# Reading a nanobody interface on a response regulatory domain

A methionine on a helix of the target is the most distinctive feature of this site: a flexible, greasy side chain touched by three different residues of the starting binder. The target is the response regulatory domain-containing protein from Entotheonella, and the binder is a nanobody. Domains of this family typically act as phosphorylation-controlled switches in bacterial signaling.

Structures and binding outcomes alike were computed from predicted interfaces; nothing here has been measured.

Target sequence: MKTRILFVDDEPNLLYGLQRLLRPMREQWEMYFATNGREAMELMQQNPCEVVVTDLFMPEQEGLETIMALRLKHPDTKIVAISGGGYQSKFTRALDIATKIVATSTLQKPFSSQQMIHVLQEVIHV

Starting nanobody sequence: QVQLQESGGGLVQPGGSLRLSCAASGSNIDDYIMGWYRQVPGKERELVATIFGDRLTDFADSARGRFTISRGNAKNTVYLQMNNLKPEDTAVYYCWSVNVRNLGKETWGQGTQVTVSS

Numbering is sequential along each chain, not a standard antibody scheme. A mutant became the parent for later work only if its predicted binding was stronger; otherwise the parent stayed as it was.

## The hydrophobic center and the CDR2 edge

The methionine is M68. In the starting model the binder's I33 (CDR1), F52 (CDR2) and V100 (CDR3) all met it. Around them, L103 reached the target's Q61, L64, A94 and L95, while two charged binder residues faced opposite charges: R101 lay against E65, and E106 formed a salt bridge with R93.

The first mutant combined I33D and L103A. I33 had rested against the target's M68 and A98, and L103 had filled the four-residue site just described. Predicted binding was much weaker, and neither new side chain could be placed reliably. Aspartate probably suited I33's nonpolar surroundings poorly because of its charge, but the paired replacements cannot be separated.

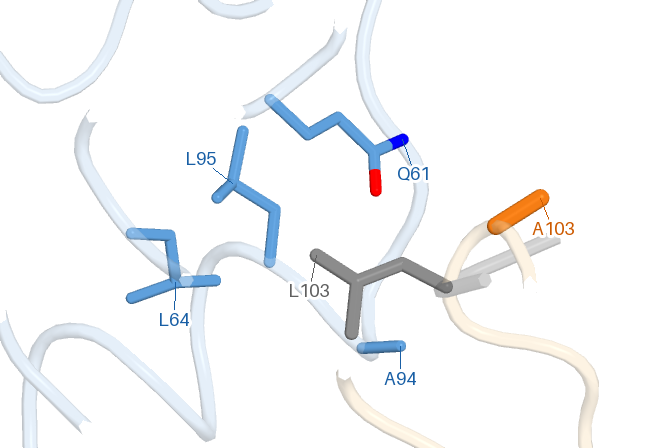
L103A, with the old side chain in gray, the new one in orange and the target's Q61, L64, A94 and L95 in blue, laid onto the earlier design's pose. Here and below, any dashes link polar atoms that lie close in one sampled model; the text counts only contacts that most of the models share.

The second mutant carried I51L and R55G, both in CDR2. I51 had only grazed the target's I101, and R55 had made similarly marginal contact with P75. The pair was predicted to be strongly deleterious, with no dependable placement for either residue. Such slight contacts do not explain so large a loss.

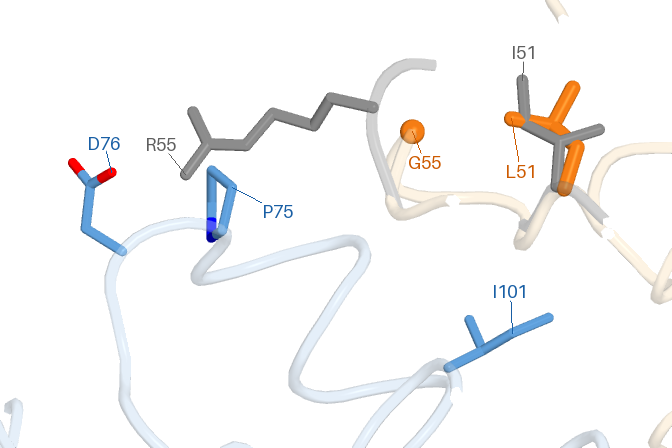
R55G and I51L near the target's P75, D76 and I101, laid onto the earlier design's pose.

## CDR3 opposite E65

Next came R101N with N102G. The parent's R101 lay against the target's E65, and N102 just reached Q61. Predicted binding was reduced, and the model gave no trustworthy position for N101 or G102. Glycine's extra backbone freedom may have unsettled the loop, though the contacts do not show which replacement mattered.

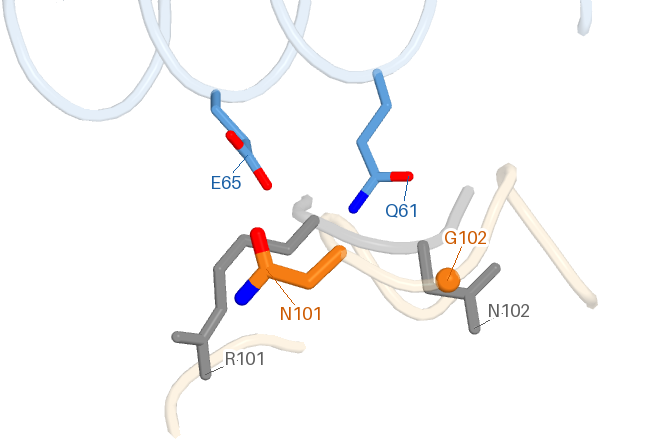
R101N and N102G near the target's Q61 and E65.

The fourth mutant paired G53W in CDR2 with R101Y in CDR3. G53 had brushed the target's L72, while R101 again faced E65. This mutant was expected to hurt binding badly, and neither aromatic residue settled into a reliable pose. Tryptophan's bulk in place of glycine is one plausible cause, but R101Y changed at the same time.

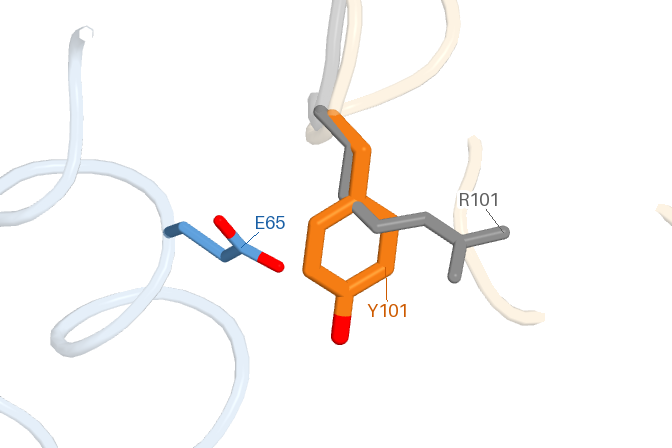
R101Y near the target's E65, laid onto the earlier design's pose.

R101 was replaced again in R55I plus R101S. R55 had its marginal contact with the target's P75, and R101 its contact with E65. Predicted binding was essentially unchanged, so the parent was kept. I55 now skimmed L72, and S101 formed a hydrogen bond to E65. That polar contact may have made up for the arginine's lost charge.

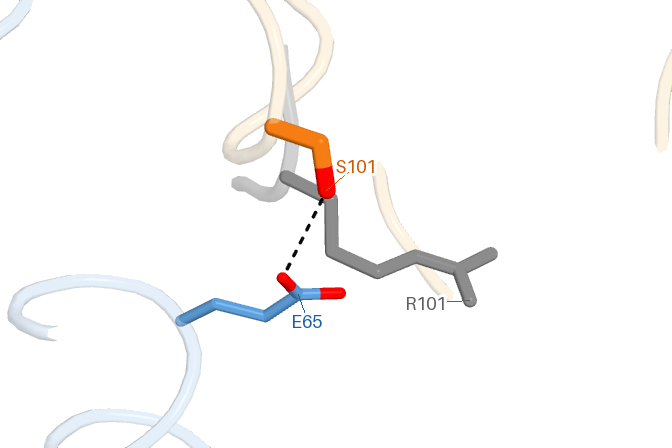
R101S near the target's E65.

## CDR1 and CDR2 around M68

F52S and L56W changed two CDR2 residues together. F52 had covered the target's M68 and L72, and L56 had sat against R71 and I101. Predicted binding fell sharply, with both new residues poorly defined. Serine is small and polar, so it probably could not replace phenylalanine's hydrophobic cover; the share owed to L56W is unknown.

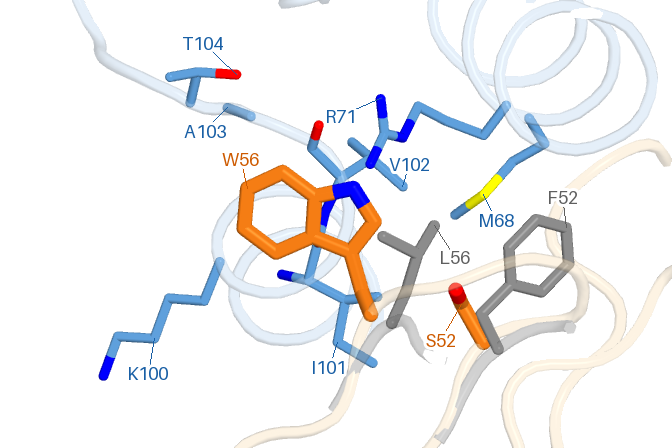
L56W and F52S near the target's M68, R71, K100, I101, V102, A103 and T104, laid onto the earlier design's pose.

In CDR1, the next mutant joined D30Y to I33F. D30 had no steady contact with the target, whereas I33 touched M68 and A98. The combination was predicted to be highly deleterious, and neither residue was confidently placed. Phenylalanine is hydrophobic like isoleucine but larger, so size may have been the problem at 33, if that replacement was responsible.

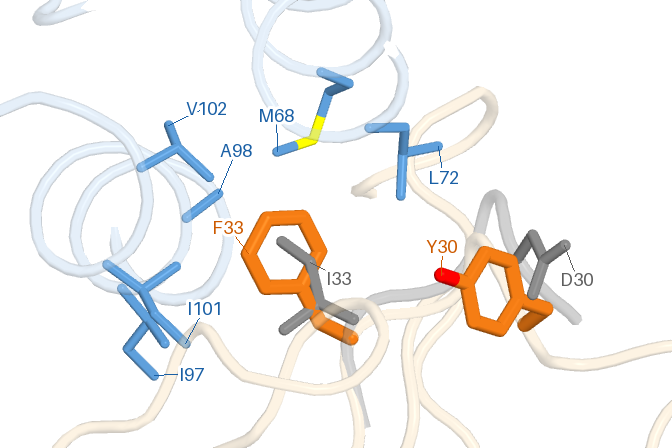
I33F and D30Y near the target's M68, L72, I97, A98, I101 and V102.

The eighth mutant returned to CDR2 with F52I and L56S. The parent's F52 still spanned the target's M68 and L72, and L56 still met R71 and I101. Again predicted binding was far weaker, without a dependable pose for either side chain. Isoleucine kept the hydrophobic character at 52 but not the aromatic ring, and serine gave up the greasy side chain at 56. Either loss could have contributed.

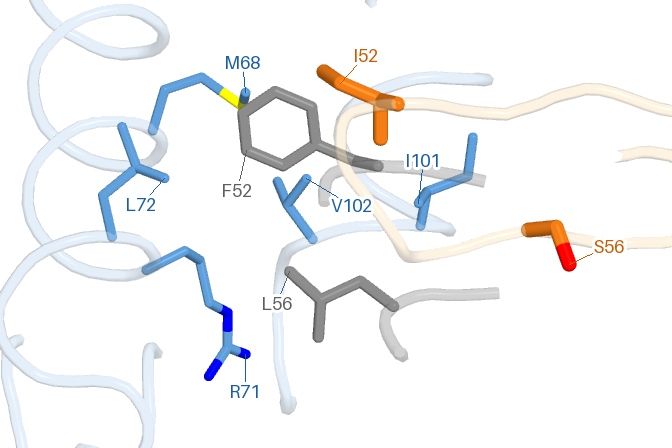
F52I and L56S near the target's M68, R71, L72, I101 and V102.

## The CDR3 tip, R93 and E65

V100I and L103P altered the CDR3 tip. V100 had touched the target's M68, and L103 had contacted Q61, L64, A94 and L95. Predicted binding was stronger, so both replacements were carried into the new parent. I100 now met L64, while P103 met L64 and F91. Elsewhere, I33 reached I97, and W96 and E106 gained contact with R93. Isoleucine's slightly larger hydrophobic side chain may have helped, but the pair shares the credit.

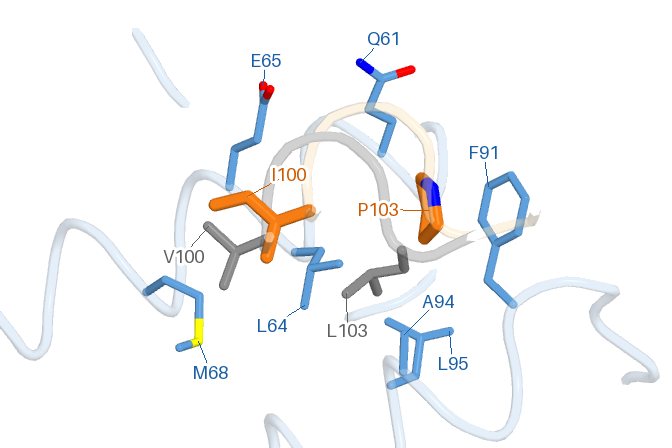
L103P and V100I near the target's Q61, L64, E65, M68, F91, A94 and L95.

On this parent, T57I was combined with E106Y. T57 had barely reached the target's I101, while E106 touched R93 and held a salt bridge with it. Predicted binding was much reduced, and the model could place neither new residue with confidence. Tyrosine lacks glutamate's negative charge, a likely handicap opposite R93, although T57I was not tested separately.

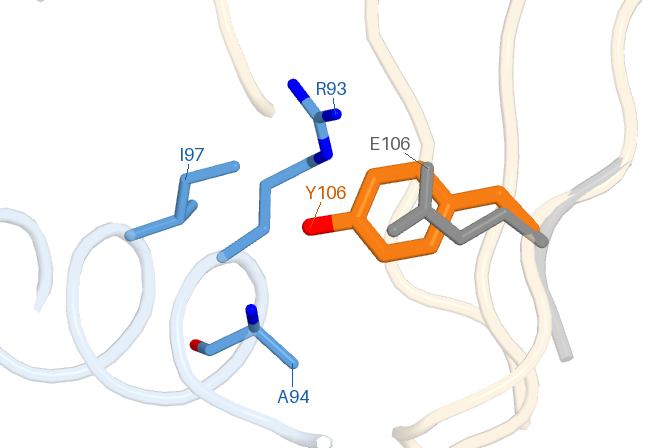
E106Y near the target's R93, A94 and I97, laid onto the earlier design's pose.

The following mutant held D31K and F52Y. D31, in CDR1, had no steady target contact; F52 still covered M68 and L72. The pair was predicted to be beneficial, and K31 and Y52 both passed into the new parent. K31 came just within reach of the target's E65, and Y52 kept the contacts of F52. I100 also met E65, while the hydrogen bond from R101's backbone to Q61 disappeared. Lysine's positive charge plausibly suited E65 better than aspartate's negative one, though F52Y may have contributed too.

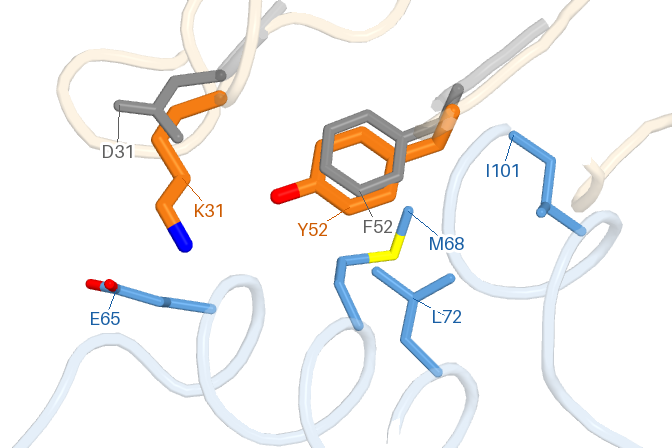
F52Y and D31K near the target's E65, M68, L72 and I101.

## The charged contacts revisited

R55K and R101H tested two arginines. In this parent, R55's side chain made a hydrogen bond to the backbone of the target's L72, and R101 had both close contact and a salt bridge with E65. Predicted binding was weaker. K55 had no steady contact, but H101 still met E65, with a hydrogen bond to it and another from its own backbone to Q61. P103 also gained contact with Q61. Losing the R55 bond may have mattered, yet R55I with R101S had been neutral in the original parent, so the cause stays open.

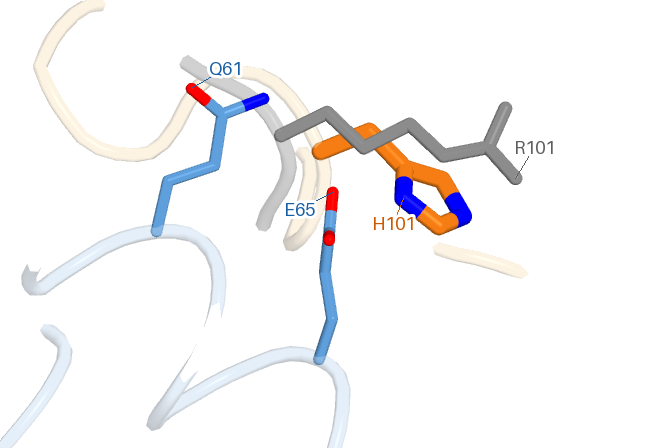
R101H near the target's Q61 and E65.

T50W and E106L came next. T50, in CDR2, had rested on the target's I97, and E106 had its contact and salt bridge with R93. This mutant was expected to hurt, and the binder's pose shifted. W50 spread over M68, R71, I101 and V102, L106 lay against A94 and I97, W96 reached I101, and P103 reached L95. In exchange, I33 lost I97 and A98, and L47 lost I97. Leucine cannot keep the salt bridge with R93, a likely cost that the added hydrophobic contacts did not offset.

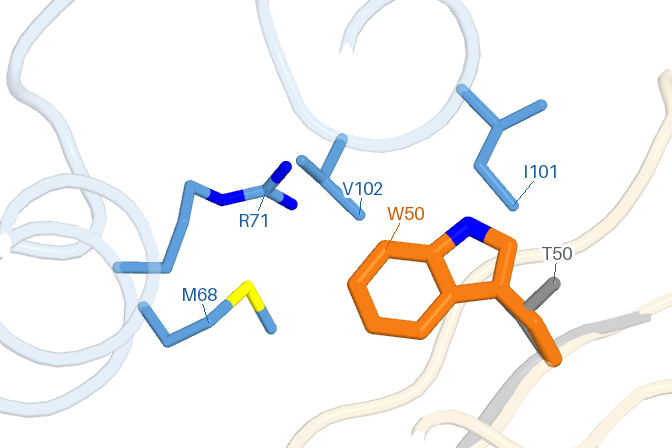
T50W near the target's M68, R71, I101 and V102, with the old binder laid onto the new pose.

## From M68 to K100

Y52K and D58S both fell in CDR2. Y52 lay across the target's M68 and L72, and D58 lightly touched K100 and I101. Predicted binding was far weaker, with no reliable position for either replacement. Lysine's charge was probably a poor match for M68 and L72, but D58S also removed a negative charge near K100.

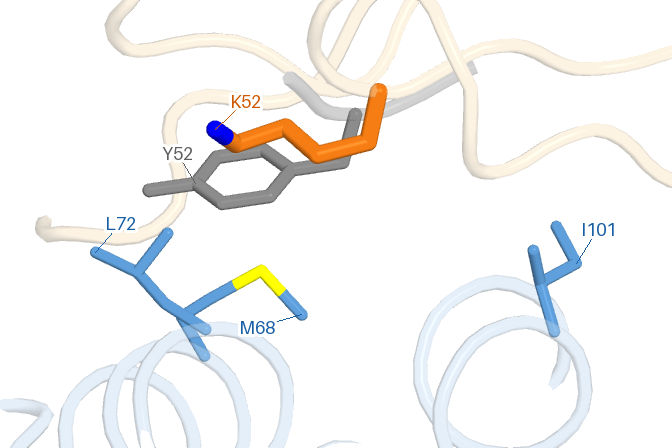
Y52K near the target's M68, L72 and I101.

I33Y with I100K changed two hydrophobic residues. I33 now touched the target's I97 and A98, and I100 touched L64, E65 and M68. Predicted binding dropped steeply, and both side chains were left without a confident placement. Lysine's charge probably sat badly among L64 and M68 despite the nearby E65; tyrosine's part cannot be separated.

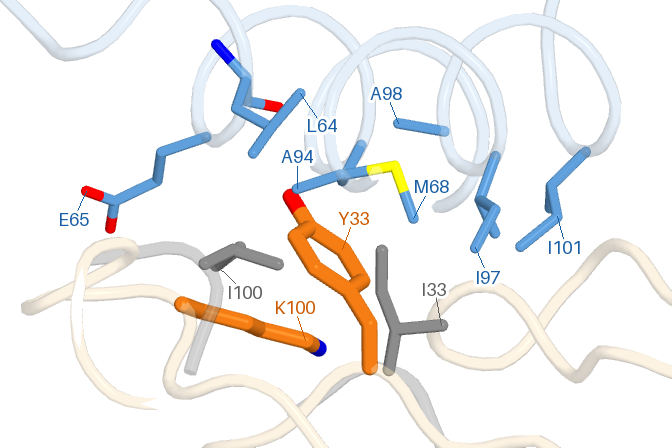
I33Y and I100K near the target's L64, E65, M68, A94, I97, A98 and I101, laid onto the earlier design's pose.

T50G was then paired with D58E. T50 rested on the target's I97, and D58 had its light contact with K100 and I101. The pair was predicted to be neutral, and the parent did not change. G50 only skimmed I97 and I101, while E58 sat more firmly against K100 and I101. Y37 and W108 gained contact with R93, and W96 with A94. Glutamate preserved the negative charge beside K100, which may have balanced the smaller residue at 50.

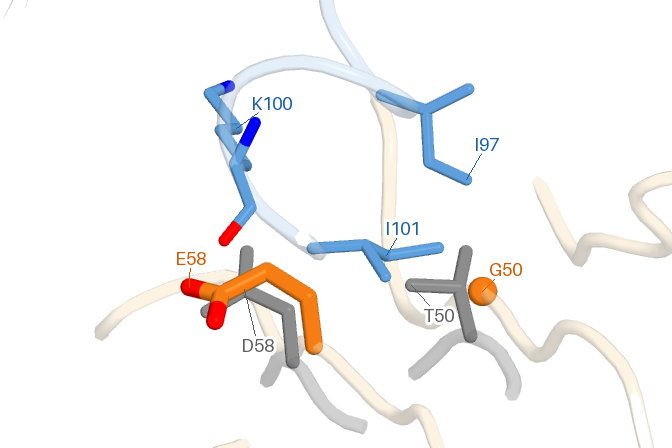
D58E and T50G near the target's I97, K100 and I101.

D58E returned alongside I33T. I33 touched the target's I97 and A98, and D58 grazed K100 and I101. This time predicted binding was much weaker, and neither residue had a trustworthy pose. Since D58E had been tolerated with T50G, suspicion falls on I33T: threonine is more polar than isoleucine. That is an inference, not an isolated test.

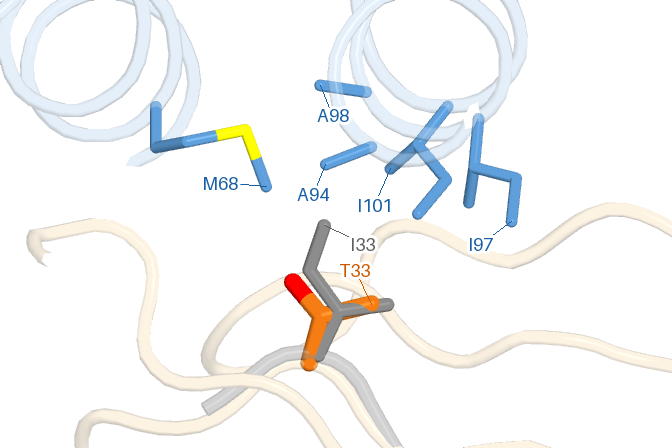
I33T near the target's M68, A94, I97, A98 and I101, laid onto the earlier design's pose.

## CDR2 at L72, CDR3 at F91

G53D and P103L formed the next mutant. G53 had no steady target contact, and P103 touched the target's L64 and F91. Predicted binding was improved, making this the new parent with D53 and L103 in place. D53 now met L72, and L103 covered L64, F91 and A94. K31 settled more firmly against E65, and I33 gained I101 but lost I97; E106 lost some contact with R93. Leucine's hydrophobic reach may have helped, but it had earlier given way to proline in an improved pair, so the credit remains shared with G53D.

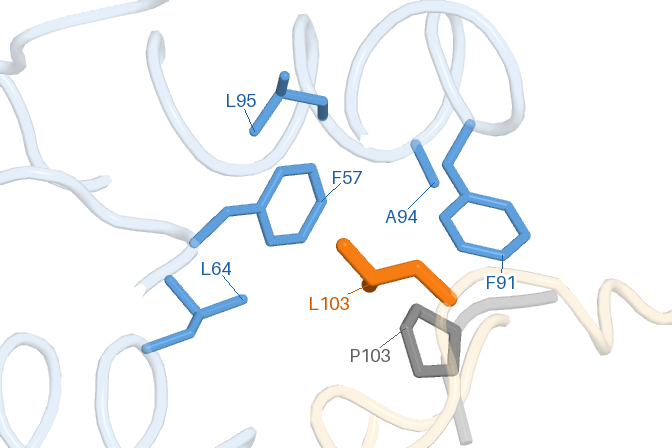
P103L near the target's F57, L64, F91, A94 and L95.

This was the best design of the run. It differs from the start by D31K, F52Y, G53D and V100I, with position 103 back to its original leucine. Its predicted binding is far stronger than the starting design's, although the modelled interface is only moderately confident.

Best design sequence: QVQLQESGGGLVQPGGSLRLSCAASGSNIDKYIMGWYRQVPGKERELVATIYDDRLTDFADSARGRFTISRGNAKNTVYLQMNNLKPEDTAVYYCWSVNIRNLGKETWGQGTQVTVSS

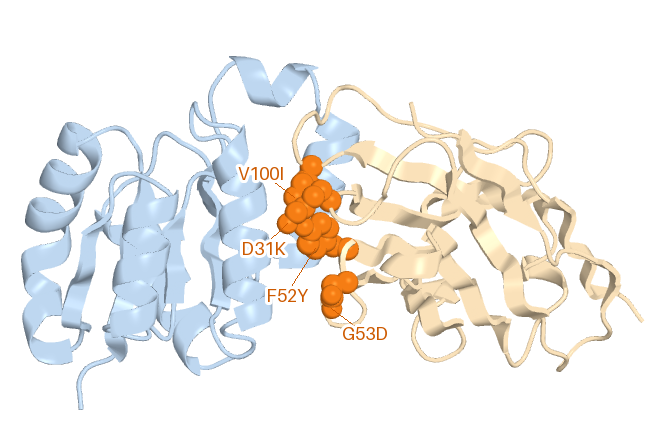
The whole final complex, with the target in pale blue, the binder in pale orange and the side chains that differ from the start as orange spheres.

## What this target wants from a binder

The predictions favor a hydrophobic center bordered by matched charges. At 33, they favor isoleucine against M68, A98 and I101: aspartate, phenylalanine, tyrosine and threonine all came with large predicted losses, though always beside another replacement. At 52, they favor an aromatic residue over M68; serine, isoleucine and lysine all appeared in much weaker mutants. Leucine at 56 is the cautious choice, since tryptophan and serine were tried only alongside changes at 52.

In CDR3, isoleucine at 100 suits L64 and M68, while lysine there is best avoided. Position 103 is less settled. Leucine and proline each arrived in an improved pair, and alanine in a much weaker one; the best design uses leucine against L64, F91 and A94.

Around that center, the predictions favor positive charge facing E65, from K31 and R101, and negative charge facing R93, from E106. R101 is not strictly required, because serine was tolerated in one pairing. At E106, both tyrosine and leucine accompanied weaker predicted binding. An acidic residue at 58 suits K100, with aspartate the safer choice. At 53, aspartate appeared in the best design and tryptophan in a much weaker mutant, so bulk there looks risky.

Finally, more contact is not automatically better: W50 touched four target residues in a mutant with weaker predicted binding. What the predictions reward here is keeping the hydrophobic center and its charged partners together.